# Reading a helix and a loop: eighteen edits to a nanobody

A flat, mostly polar protein surface is a hard thing to grip. The site here is one helix and a neighboring loop. The helix offers Gln114, Ser117, Leu118, Tyr119, Arg120, His121 and Gln122; the loop adds Asn101, Gly102 and Leu103. Greasy footholds are few, polar groups need partners, and Arg120 brings a positive charge.

The target is an AMP-dependent synthetase/ligase domain-containing protein from Pentapetalae, possibly shown as a single domain. Enzymes of this family typically use ATP to activate carboxylic acids.

Target sequence: MILSGENVEPSVIEEAAMRSSLIQQIVVIGQDQRRLGAIIVPNREEVSLEAKKLMSSSSSIQETEAVKKILREELRKWTWDCSFQVNGPVLVVEEAFTVDNGLMTPTMKVKRDQVSSLYRHQIEELYK

The binder is a nanobody, a single antibody domain that makes contact mainly through three loops, CDR1 to CDR3. Its residues are numbered sequentially along the chain, not by an antibody scheme.

Starting binder sequence: EVQLVESGGGLVQAGGSLRLSCVASGIILGLANMAWYRQPPGNERDWVATIILGAISYADSVKGRFTVSRDNAKNTLYLQMNSLEPEDTATYYCWDDTNKIWGQGTLVTVSS

Computed backbone of the complex, before any changes:
């Protein structure tokens, strides 16, 4: 993956982020962009509990905003020592990547190019 | 030679349902990256949904109301549209992203 003319190994970031109990799956995006972004499948139950705590301390925050904030904090926590940081947009998706839906290999590796193609329009909106 | 032919458009009242079909020839539709787009009168063509193998993504404006499916034996892509609103009035197009081919479109008009 190329970010601002440098080679980035997205799997290093993804493996680090997957240590979080709040992140089920992650795909690092940002090919030829200035900032790395991510597509995240959250562990919904765990993230919803954390989101409710944040919402109860601030009446102005919506659940979708709370979820994004929680996941950005989790990314910082688990990827702080990586050479590249995810400072760009985060897309939260509900549907898991599986072998059955064609987004994961039988060896349990997420198909980055297929996931990016599936969400291309949402990704484009986020990088505007 | 790849061809995509949409059908199933028509006039429907708000709250109604309609199922669009896109029959493909010259490709194996189940292996292609396929999409639905729509063009409201006087406006640009808007993305509706994408299907890649068994995975589907939807535009926010249609999520929960529209469902994409395909029948590989019939080489046909479907768009089931429920809870239709006047804002859904558009010409609907099938798109093959692999070959960069548009269908001819089918007009959906939703009356209030």
């Amino acid at each position: 993956m190329i970010l601002s003319g440098e080679n980035v190994e997205p799997s290093v970031i993804e493996e680090a982020a997957m240590r979080s109990s709040l992140i089920q799956q992650i795909v690092v995006i940002g090919q030829d962009q200035r900032r790395l972004g991510a597509i995240i499948v959250p562990n919904r139950e765990e993230v919803s509990l954390e989101a409710k705590k944040l919402m109860s301390s601030s009446s102005s925050i919506q659940e979708t905003e709370a979820v994004k904030k929680i996941l950005r904090e989790e990314l910082r926590k688990w990827t702080w020592d990586c050479s590249f940081q995810v400072n760009g947009p985060v897309l939260v998706v509900e549907e898991a990547f599986t072998v059955d839906n064609g987004l994961m290999t039988p060896t349990m590796k997420v198909k980055r190019d297929q996931v990016s193609s599936l969400y291309r329009h949402q990704i484009e909106e986020l990088y505007k | 030679e790849v061809q995509l032919v949409e059908s199933g458009g028509g006039l429907v009242q708000a709250g109604g349902s309609l199922r669009l079909s896109c029959v493909a020839s010259g490709i194996i539709l189940g292996l292609a990256n396929m999409a639905w787009y729509r063009q409201p009168p006087g406006n640009e063509r808007d993305w509706v949904a994408t299907i890649i193998l068994g995975a589907i993504s939807y535009a926010d404006s249609v999520k929960g109301r529209f469902t994409v499916s395909r029948d590989n034996a019939k080489n046909t892509l479907y768009l089931q549209m429920n809870s239709l609103e006047p804002e859904d009035t558009a010409t609907y197009y099938c798109w093959d992203d692999t070959n960069k081919i548009w269908g001819q479109g089918t007009l959906v008009t939703v009356s209030s």

In the starting model, CDR2 does most of the work. Ile52 rests on Ser117 and Leu118, Leu53 on Gly102, and Ala55 on Asn101, Leu103 and Leu118. Gly54 pairs backbone to backbone with Asn101, while the Ser57 side chain hydrogen-bonds to the backbone of Leu118. Framework residues Tyr37 and Trp47 meet His121, and Asp97 in CDR3 forms a salt bridge with Arg120.

The structures and the binding effects described here are all computed, not measured, and any of them could be wrong. Each candidate is compared with the working design, meaning the best one so far.

## 1. L53K

What happens when a greasy CDR2 residue facing the target's loop becomes a long, positively charged one? L53K is predicted to strongly destabilize the complex, so the starting design remains the working design. Leu53 had nestled against the target's Gly102. With Lys53, the model no longer settles on a trustworthy arrangement, so no new contact can be read. A likely reason is that lysine's charge is poorly served where a nonpolar side chain had sat.

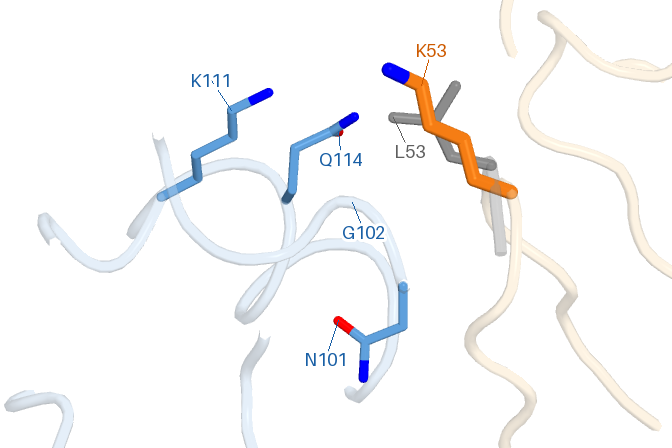
Close-up of L53K near target residues Asn101, Gly102, Lys111 and Gln114, with the old side chain gray, the new one orange and the target's residues blue. These views use one predicted model apiece and draw its polar contacts as dashes; the text goes by what most predictions agree on, which may be fewer bonds.

## 2. T50P and G54M

Can CDR2 take a rigid proline at its start and a long methionine near its tip? Together, T50P and G54M are predicted to destabilize the complex, and neither is kept. Position 50 changes little in its contacts: threonine and proline alike only graze the target's Leu118 and His121. At position 54, glycine's backbone hydrogen bond with Asn101 gives way to methionine's side chain resting on that same residue. Tyr37 also loses its packing on His121. Trading a hydrogen bond for looser contact with a polar residue may be part of the cost, but the pair can't be separated here.

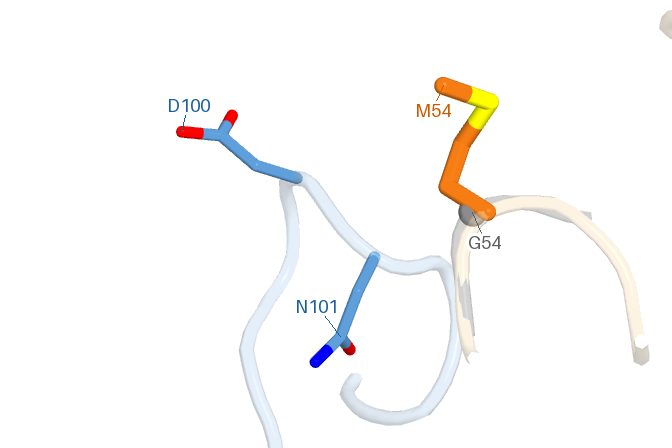
Close-up of G54M beside target residues Asp100 and Asn101.

## 3. I52L and G54Q

What if the middle of CDR2 swaps one greasy side chain for another of equal size, while the glycine at 54 becomes a polar glutamine? The combination of I52L and G54Q is predicted to destabilize the complex, and the working design stands. Ile52 had covered the target's Ser117 and Leu118; Leu52 reaches Gln114 instead. Gln54 lies against Asn101, but the backbone hydrogen bond that Gly54 made there is gone. Glutamine's added bulk may be what disturbs that pairing, though this candidate alone can't say which edit matters more.

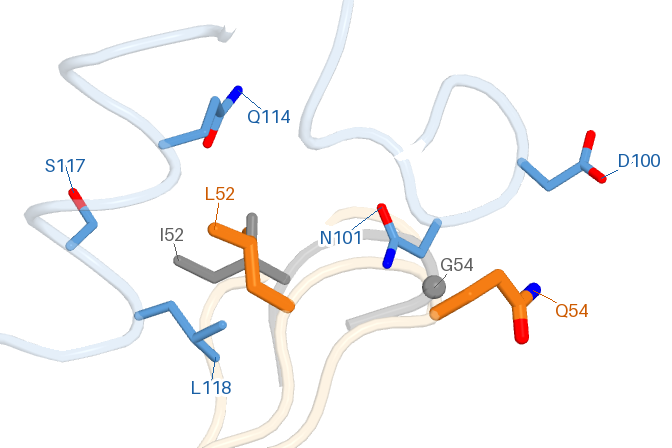
Close-up of I52L and G54Q near target residues Asp100, Asn101, Gln114, Ser117 and Leu118.

## 4. I52L

Does the leucine at position 52 fare differently on its own, with Gly54 left in place? I52L alone is predicted to stabilize the complex, and it becomes the working design. The side chain gives up Ser117, keeps Leu118 and gains Gln114 on the target's helix. Tyr37 loses its packing on His121 but keeps its hydrogen bond. Leucine's differently branched shape probably suits this stretch of helix a little better. The comparison also speaks about the previous candidate: adding G54Q to this same leucine is what turns the prediction unfavorable.

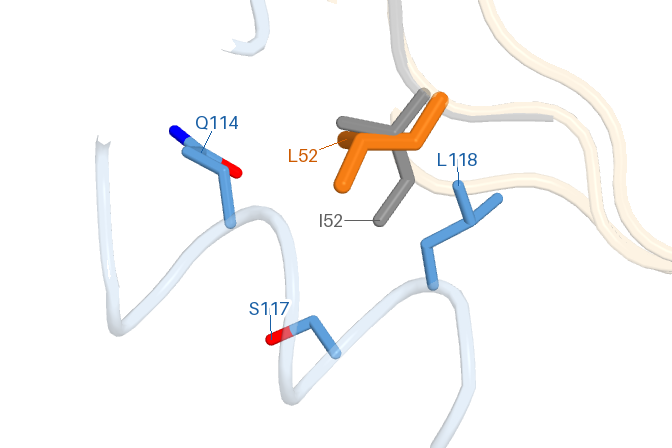
Close-up of I52L against target residues Gln114, Ser117 and Leu118.

## 5. N33T and D97S

Can smaller, neutral hydroxyl residues serve in CDR1 and CDR3, replacing Asn33 and Asp97? N33T with D97S is predicted to destabilize the complex, so both are dropped. Thr33 does gain something, a hydrogen bond to the target's Ser117, which Asn33 had only brushed. Ser97 still hydrogen-bonds to Arg120, but the salt bridge made by Asp97 is lost. Elsewhere, Tyr37 loses its hydrogen bond to His121 and Leu52 its hold on Leu118. A neutral serine probably can't match aspartate's charge opposite an arginine, although the effect of N33T remains mixed in.

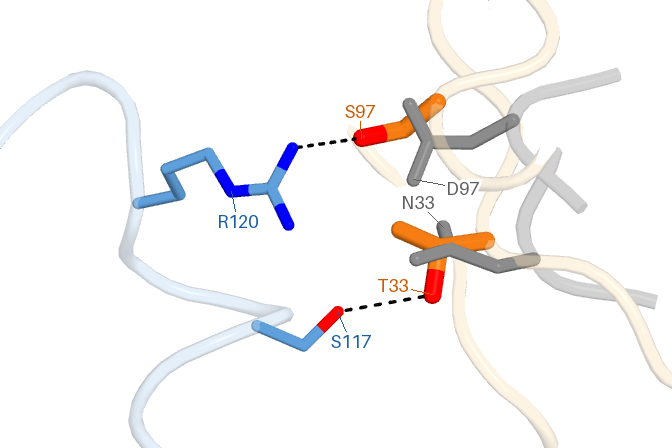
Close-up of N33T and D97S near target residues Ser117 and Arg120.

## 6. A55G

How much can one methyl group matter in CDR2? Removing it with A55G is predicted to strongly destabilize the complex, and Ala55 stays. That small side chain had touched three target residues at once: Asn101, Leu103 and Leu118. Without it, the model offers no arrangement worth trusting. Glycine has no side chain to fill the space and makes the loop more flexible, either of which may weaken the fit in this setting.

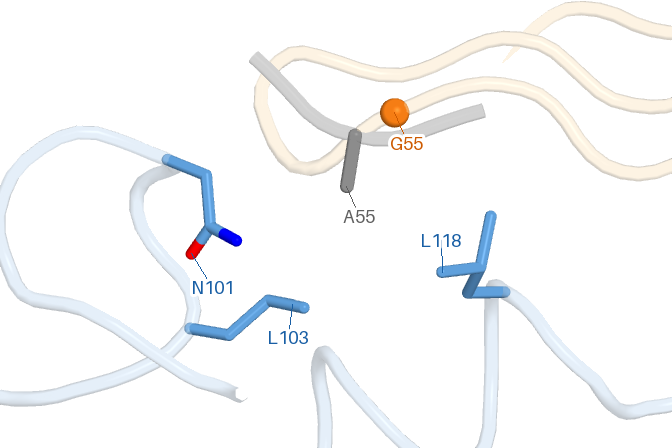
Close-up of A55G near target residues Asn101, Leu103 and Leu118.

## 7. L53I and G54R

Is a subtle change of greasy shape at 53 compatible with a large positive charge next door at 54? L53I plus G54R is predicted to strongly destabilize the complex, leaving the working design as it was. Before the edits, Leu53 met the target's Gly102 and Gly54 paired through its backbone with Asn101. Afterward, neither position has a reliable contact. Arginine's size is a plausible problem where glycine had sat close to the target, but isoleucine could also contribute.

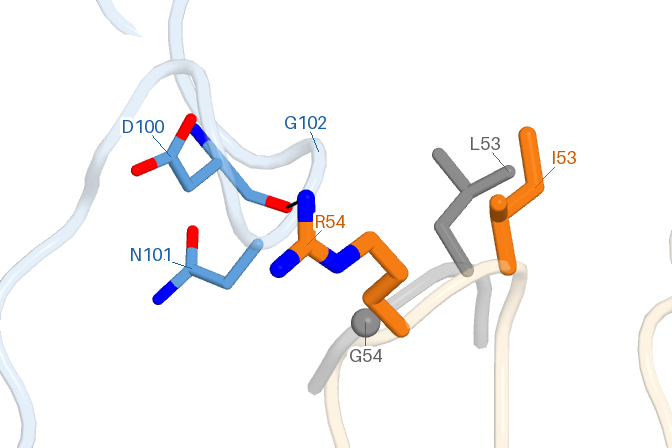
Close-up of L53I and G54R near target residues Asp100, Asn101 and Gly102.

## 8. G54R and A55T

Would arginine at 54 do better beside a slightly larger, polar threonine at 55? The pair G54R and A55T is predicted to strongly destabilize the complex, and neither edit is carried forward. At stake are Gly54's backbone hydrogen bond with Asn101 and Ala55's packing on Asn101, Leu103 and Leu118. The model gives no dependable replacement for either. Both new side chains are bulkier than the ones they replace, so crowding is a reasonable suspicion; how the blame divides is unknown.

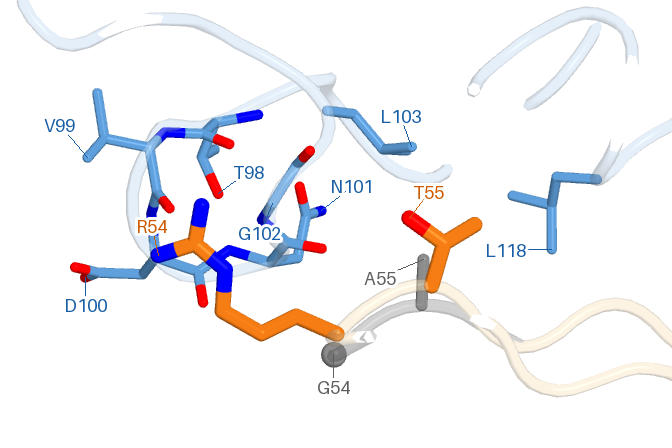
Close-up of G54R and A55T laid onto the earlier design's pose, near target residues Asn101, Gly102, Leu103 and Leu118.

## 9. T50L and L52I

Can a greasy leucine at position 50 improve CDR2 while position 52 returns to its original isoleucine? T50L with L52I is predicted to strongly destabilize the complex, so Thr50 and Leu52 remain. Thr50 had lightly touched the target's Leu118 and His121, and Leu52 had covered Gln114 and Leu118; no firm contacts can be assigned to their replacements. Since L52I merely restores the starting residue, this candidate equals the starting design plus T50L. That makes Leu50 the likelier culprit, perhaps because it is larger and less polar than threonine.

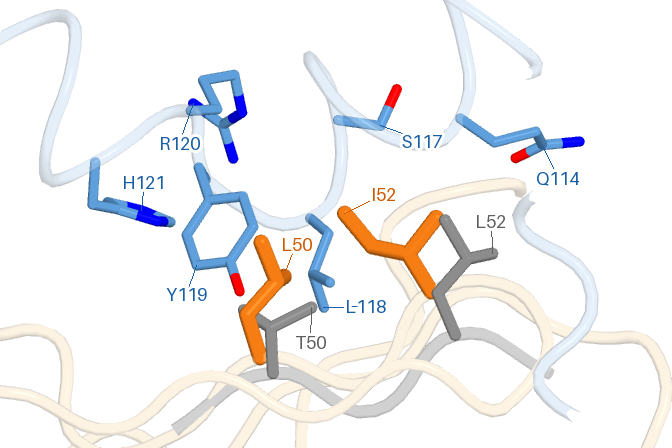
Close-up of T50L and L52I laid onto the earlier design's pose, near target residues Gln114, Ser117, Leu118 and His121.

## 10. T50H

What about an aromatic, polar histidine at position 50? T50H is predicted to strongly destabilize the complex, and threonine is retained. On paper the contacts look richer. His50 packs on the target's Leu118, which Thr50 only grazed, while Asn33 gains a hydrogen bond to Ser117 and Tyr37 regains its packing on His121. The contacts don't explain the result. It is a useful warning that a longer list of contacts need not mean stronger predicted binding.

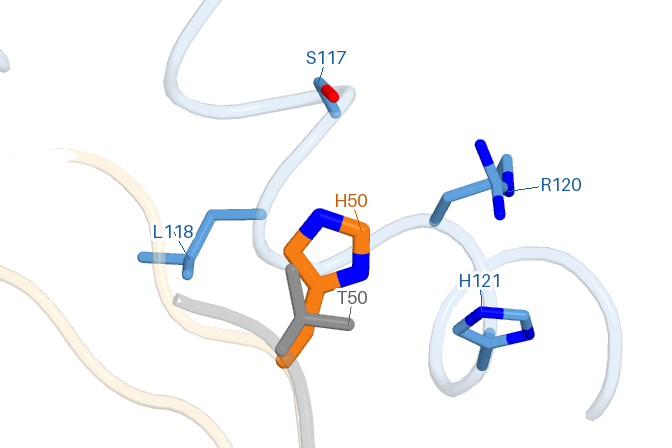
Close-up of T50H near target residues Ser117, Leu118, Arg120 and His121.

## 11. N33L

Would a greasy side chain in CDR1 make better use of the helix than Asn33? By itself, N33L is predicted to destabilize the complex, so it is not adopted. Leu33 does settle on the target's Ser117, where asparagine made only marginal contact. But two CDR2 interactions disappear: Leu52's packing on Leu118 and Gly54's backbone hydrogen bond with Asn101. The bulkier leucine may push the neighboring loop out of place, costing more than it brings.

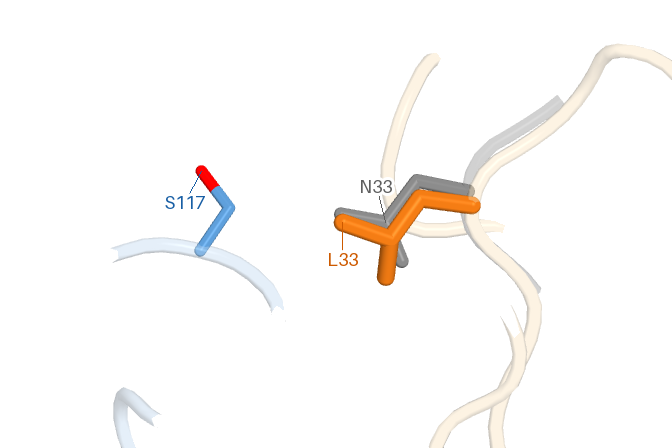
Close-up of N33L against target residue Ser117.

## 12. A55N

Can a polar side chain at 55 find a partner in the target's loop? A55N is predicted to destabilize the complex, and alanine holds its place. Asn55 keeps the contacts with Asn101, Leu103 and Leu118, and its side chain adds a hydrogen bond to the backbone of Asn101. Yet Gly54 next door loses its own backbone pairing with that same target residue. One hydrogen bond seems to replace another, and asparagine's extra size may be what forces the exchange.

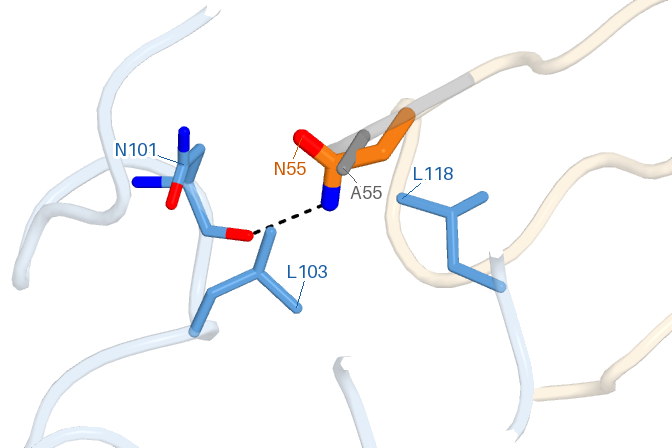
Close-up of A55N near target residues Asn101, Leu103 and Leu118.

## 13. N33L and A55G

What if the larger CDR1 residue and the smaller CDR2 residue, each already tried alone, arrive together? N33L combined with A55G is predicted to stabilize the complex, and the pair enters the working design. Leu33 packs on the target's Ser117, while Gly55 only skims Asn101, Leu103 and Leu118, where alanine had rested. Leu52 loses Leu118 but keeps Gln114. Unlike with N33L alone, Gly54's backbone hydrogen bond to Asn101 survives. Perhaps glycine's small size makes room for leucine's bulk. The benefit belongs to the combination, since each edit alone was unfavorable.

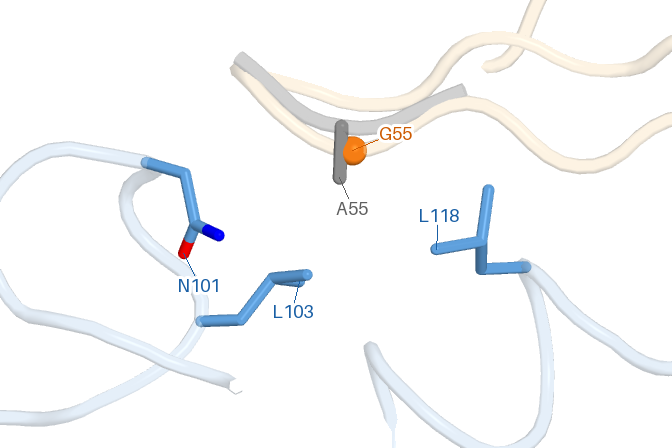
Close-up of A55G near target residues Asn101, Leu103 and Leu118.

## 14. G55R and Y58H

Could the new glycine at 55 become a long, charged arginine, with histidine replacing tyrosine at the far end of CDR2? G55R and Y58H together are predicted to strongly destabilize the complex, and both are rejected. Gly55 had stayed just within reach of the target's Asn101, Leu103 and Leu118, and Tyr58 had brushed Gln122. The edited version yields no believable contacts at either position. A large charged group probably fits badly where only a glycine had been, but the share due to Y58H is unknown.

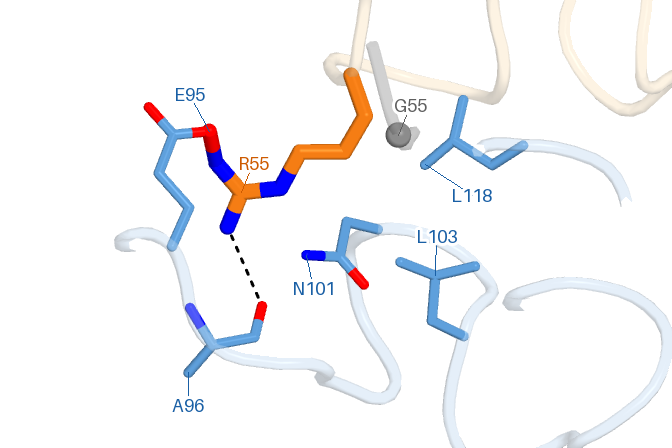
Close-up of G55R near target residues Glu95, Ala96, Asn101, Leu103 and Leu118.

## 15. I28D and L52F

What does a flat aromatic ring do at position 52, paired with an acidic residue at 28 in CDR1? I28D with L52F is predicted to stabilize the complex, and both edits move into the working design. Phe52 keeps Leu52's contact with the target's Gln114 and adds Ser117, while its neighbor Leu53 now also packs on Gln114. Position 28 has no steady contact with the target before or after. The broader ring plausibly covers more of the helix, but the two edits were not tested apart, so I28D may also play a part.

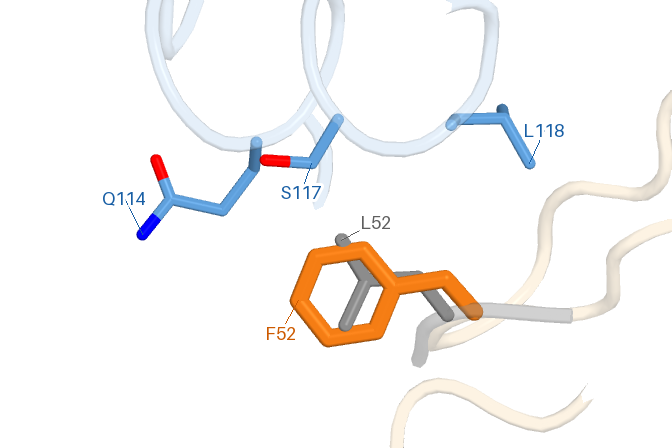
Close-up of L52F against target residues Gln114, Ser117 and Leu118.

## 16. F52W and Y58F

If an aromatic ring can sit at 52, can a larger one, with Tyr58 also stripped of its hydroxyl? F52W and Y58F are jointly predicted to strongly destabilize the complex, so Phe52 and Tyr58 stay. Phe52 had lain on the target's Gln114 and Ser117, and Tyr58 had made slight contact with Gln122. No convincing pose emerges for the replacements. Tryptophan may simply be too big for the space, though losing tyrosine's polar group could matter as well.

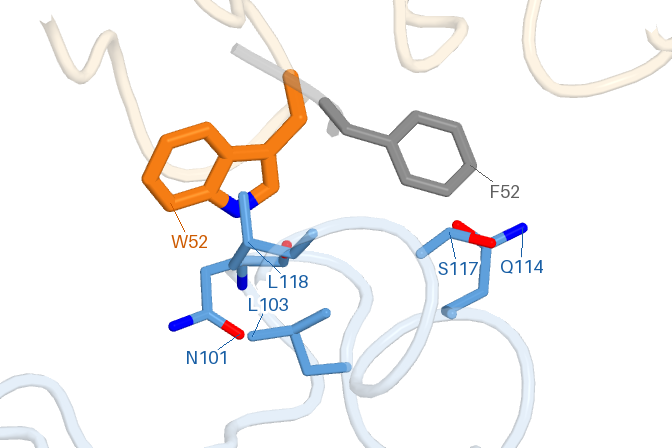
Close-up of F52W near target residues Asn101, Leu103, Gln114, Ser117 and Leu118.

## 17. L33T and F52L

Can both greasy contacts on the helix be trimmed at once, with threonine at 33 and leucine at 52? L33T plus F52L is predicted to strongly destabilize the complex, and the working design is unchanged. Leu33 had packed on the target's Ser117, and Phe52 on Ser117 and Gln114; neither contact is reliably replaced. The likely cost is lost nonpolar surface. Leu52 had served alongside Leu33 before, which casts some suspicion on Thr33, but the edits remain entangled.

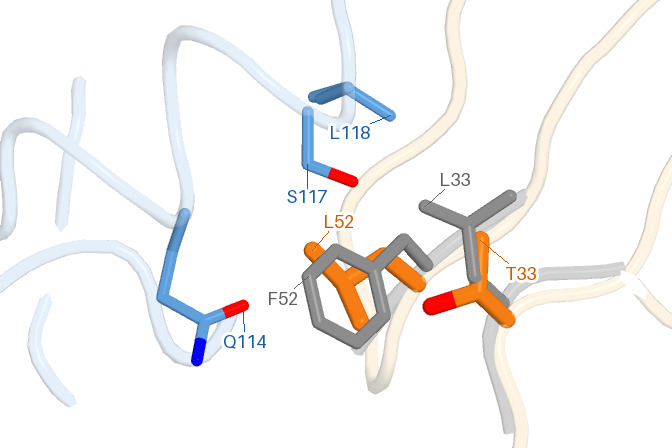
Close-up of L33T and F52L near target residues Gln114, Ser117 and Leu118.

## 18. D97P

What if CDR3's acidic residue becomes a rigid, uncharged proline? D97P is predicted to strongly destabilize the complex, and Asp97 is kept. It had formed a salt bridge with the target's Arg120, and the model finds no trustworthy substitute. Proline has no charge to offer arginine, which probably accounts for much of the loss.

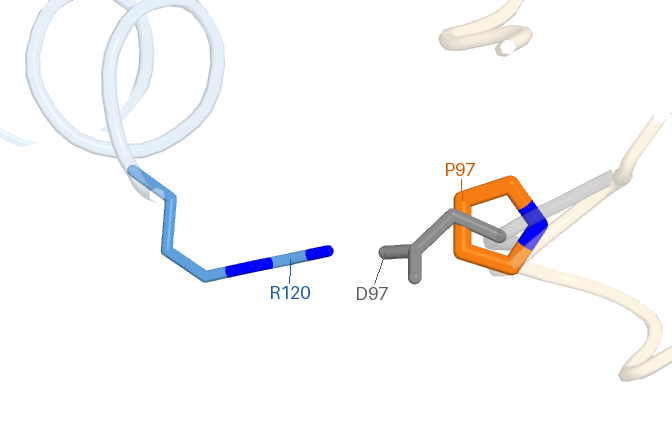
Close-up of D97P laid onto the earlier design's pose, near target residue Arg120.

## The final design

The best design overall is the one that emerged from candidate 15. It differs from the start by I28D, N33L, I52F and A55G, and is predicted to be strongly stabilized relative to it.

Final binder sequence: EVQLVESGGGLVQAGGSLRLSCVASGIDLGLALMAWYRQPPGNERDWVATIFLGGISYADSVKGRFTVSRDNAKNTLYLQMNSLEPEDTATYYCWDDTNKIWGQGTLVTVSS

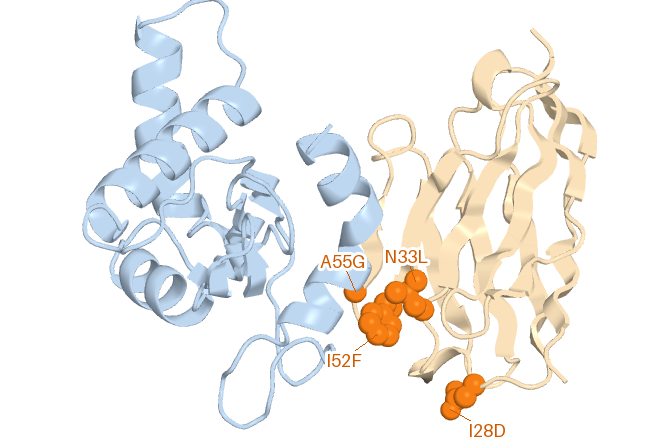
The whole final complex, with the target pale blue, the binder pale orange and the side chains that differ from the start shown as orange spheres.

## What this target wants from a binder

The predictions favor a nonpolar patch on the helix, framed by a few precise polar contacts. At 52, a medium-sized greasy side chain works: leucine improved on isoleucine, and phenylalanine did well alongside I28D. Tryptophan failed, though in company with Y58F. Leucine at 33 helps only with glycine at 55, so those two are best chosen together. Larger residues at 55 all fared badly, some in mixed candidates.

Keep Gly54, whose backbone pairs with the target's Asn101; every replacement tried there came out worse. Keep Thr50 too, since proline, leucine and histidine all disappointed, even if contacts don't fully say why. Leucine is the safe choice at 53, and lysine is one to avoid.

Opposite Arg120, the predictions favor a negative charge, so Asp97 should stay. Tyr37 and Trp47, which meet His121, and Ser57, which hydrogen-bonds to the backbone of Leu118, were never edited; they are sensible to preserve but untested. Tyr58 was changed only alongside other edits, so its importance remains open, as does any benefit from Asp28.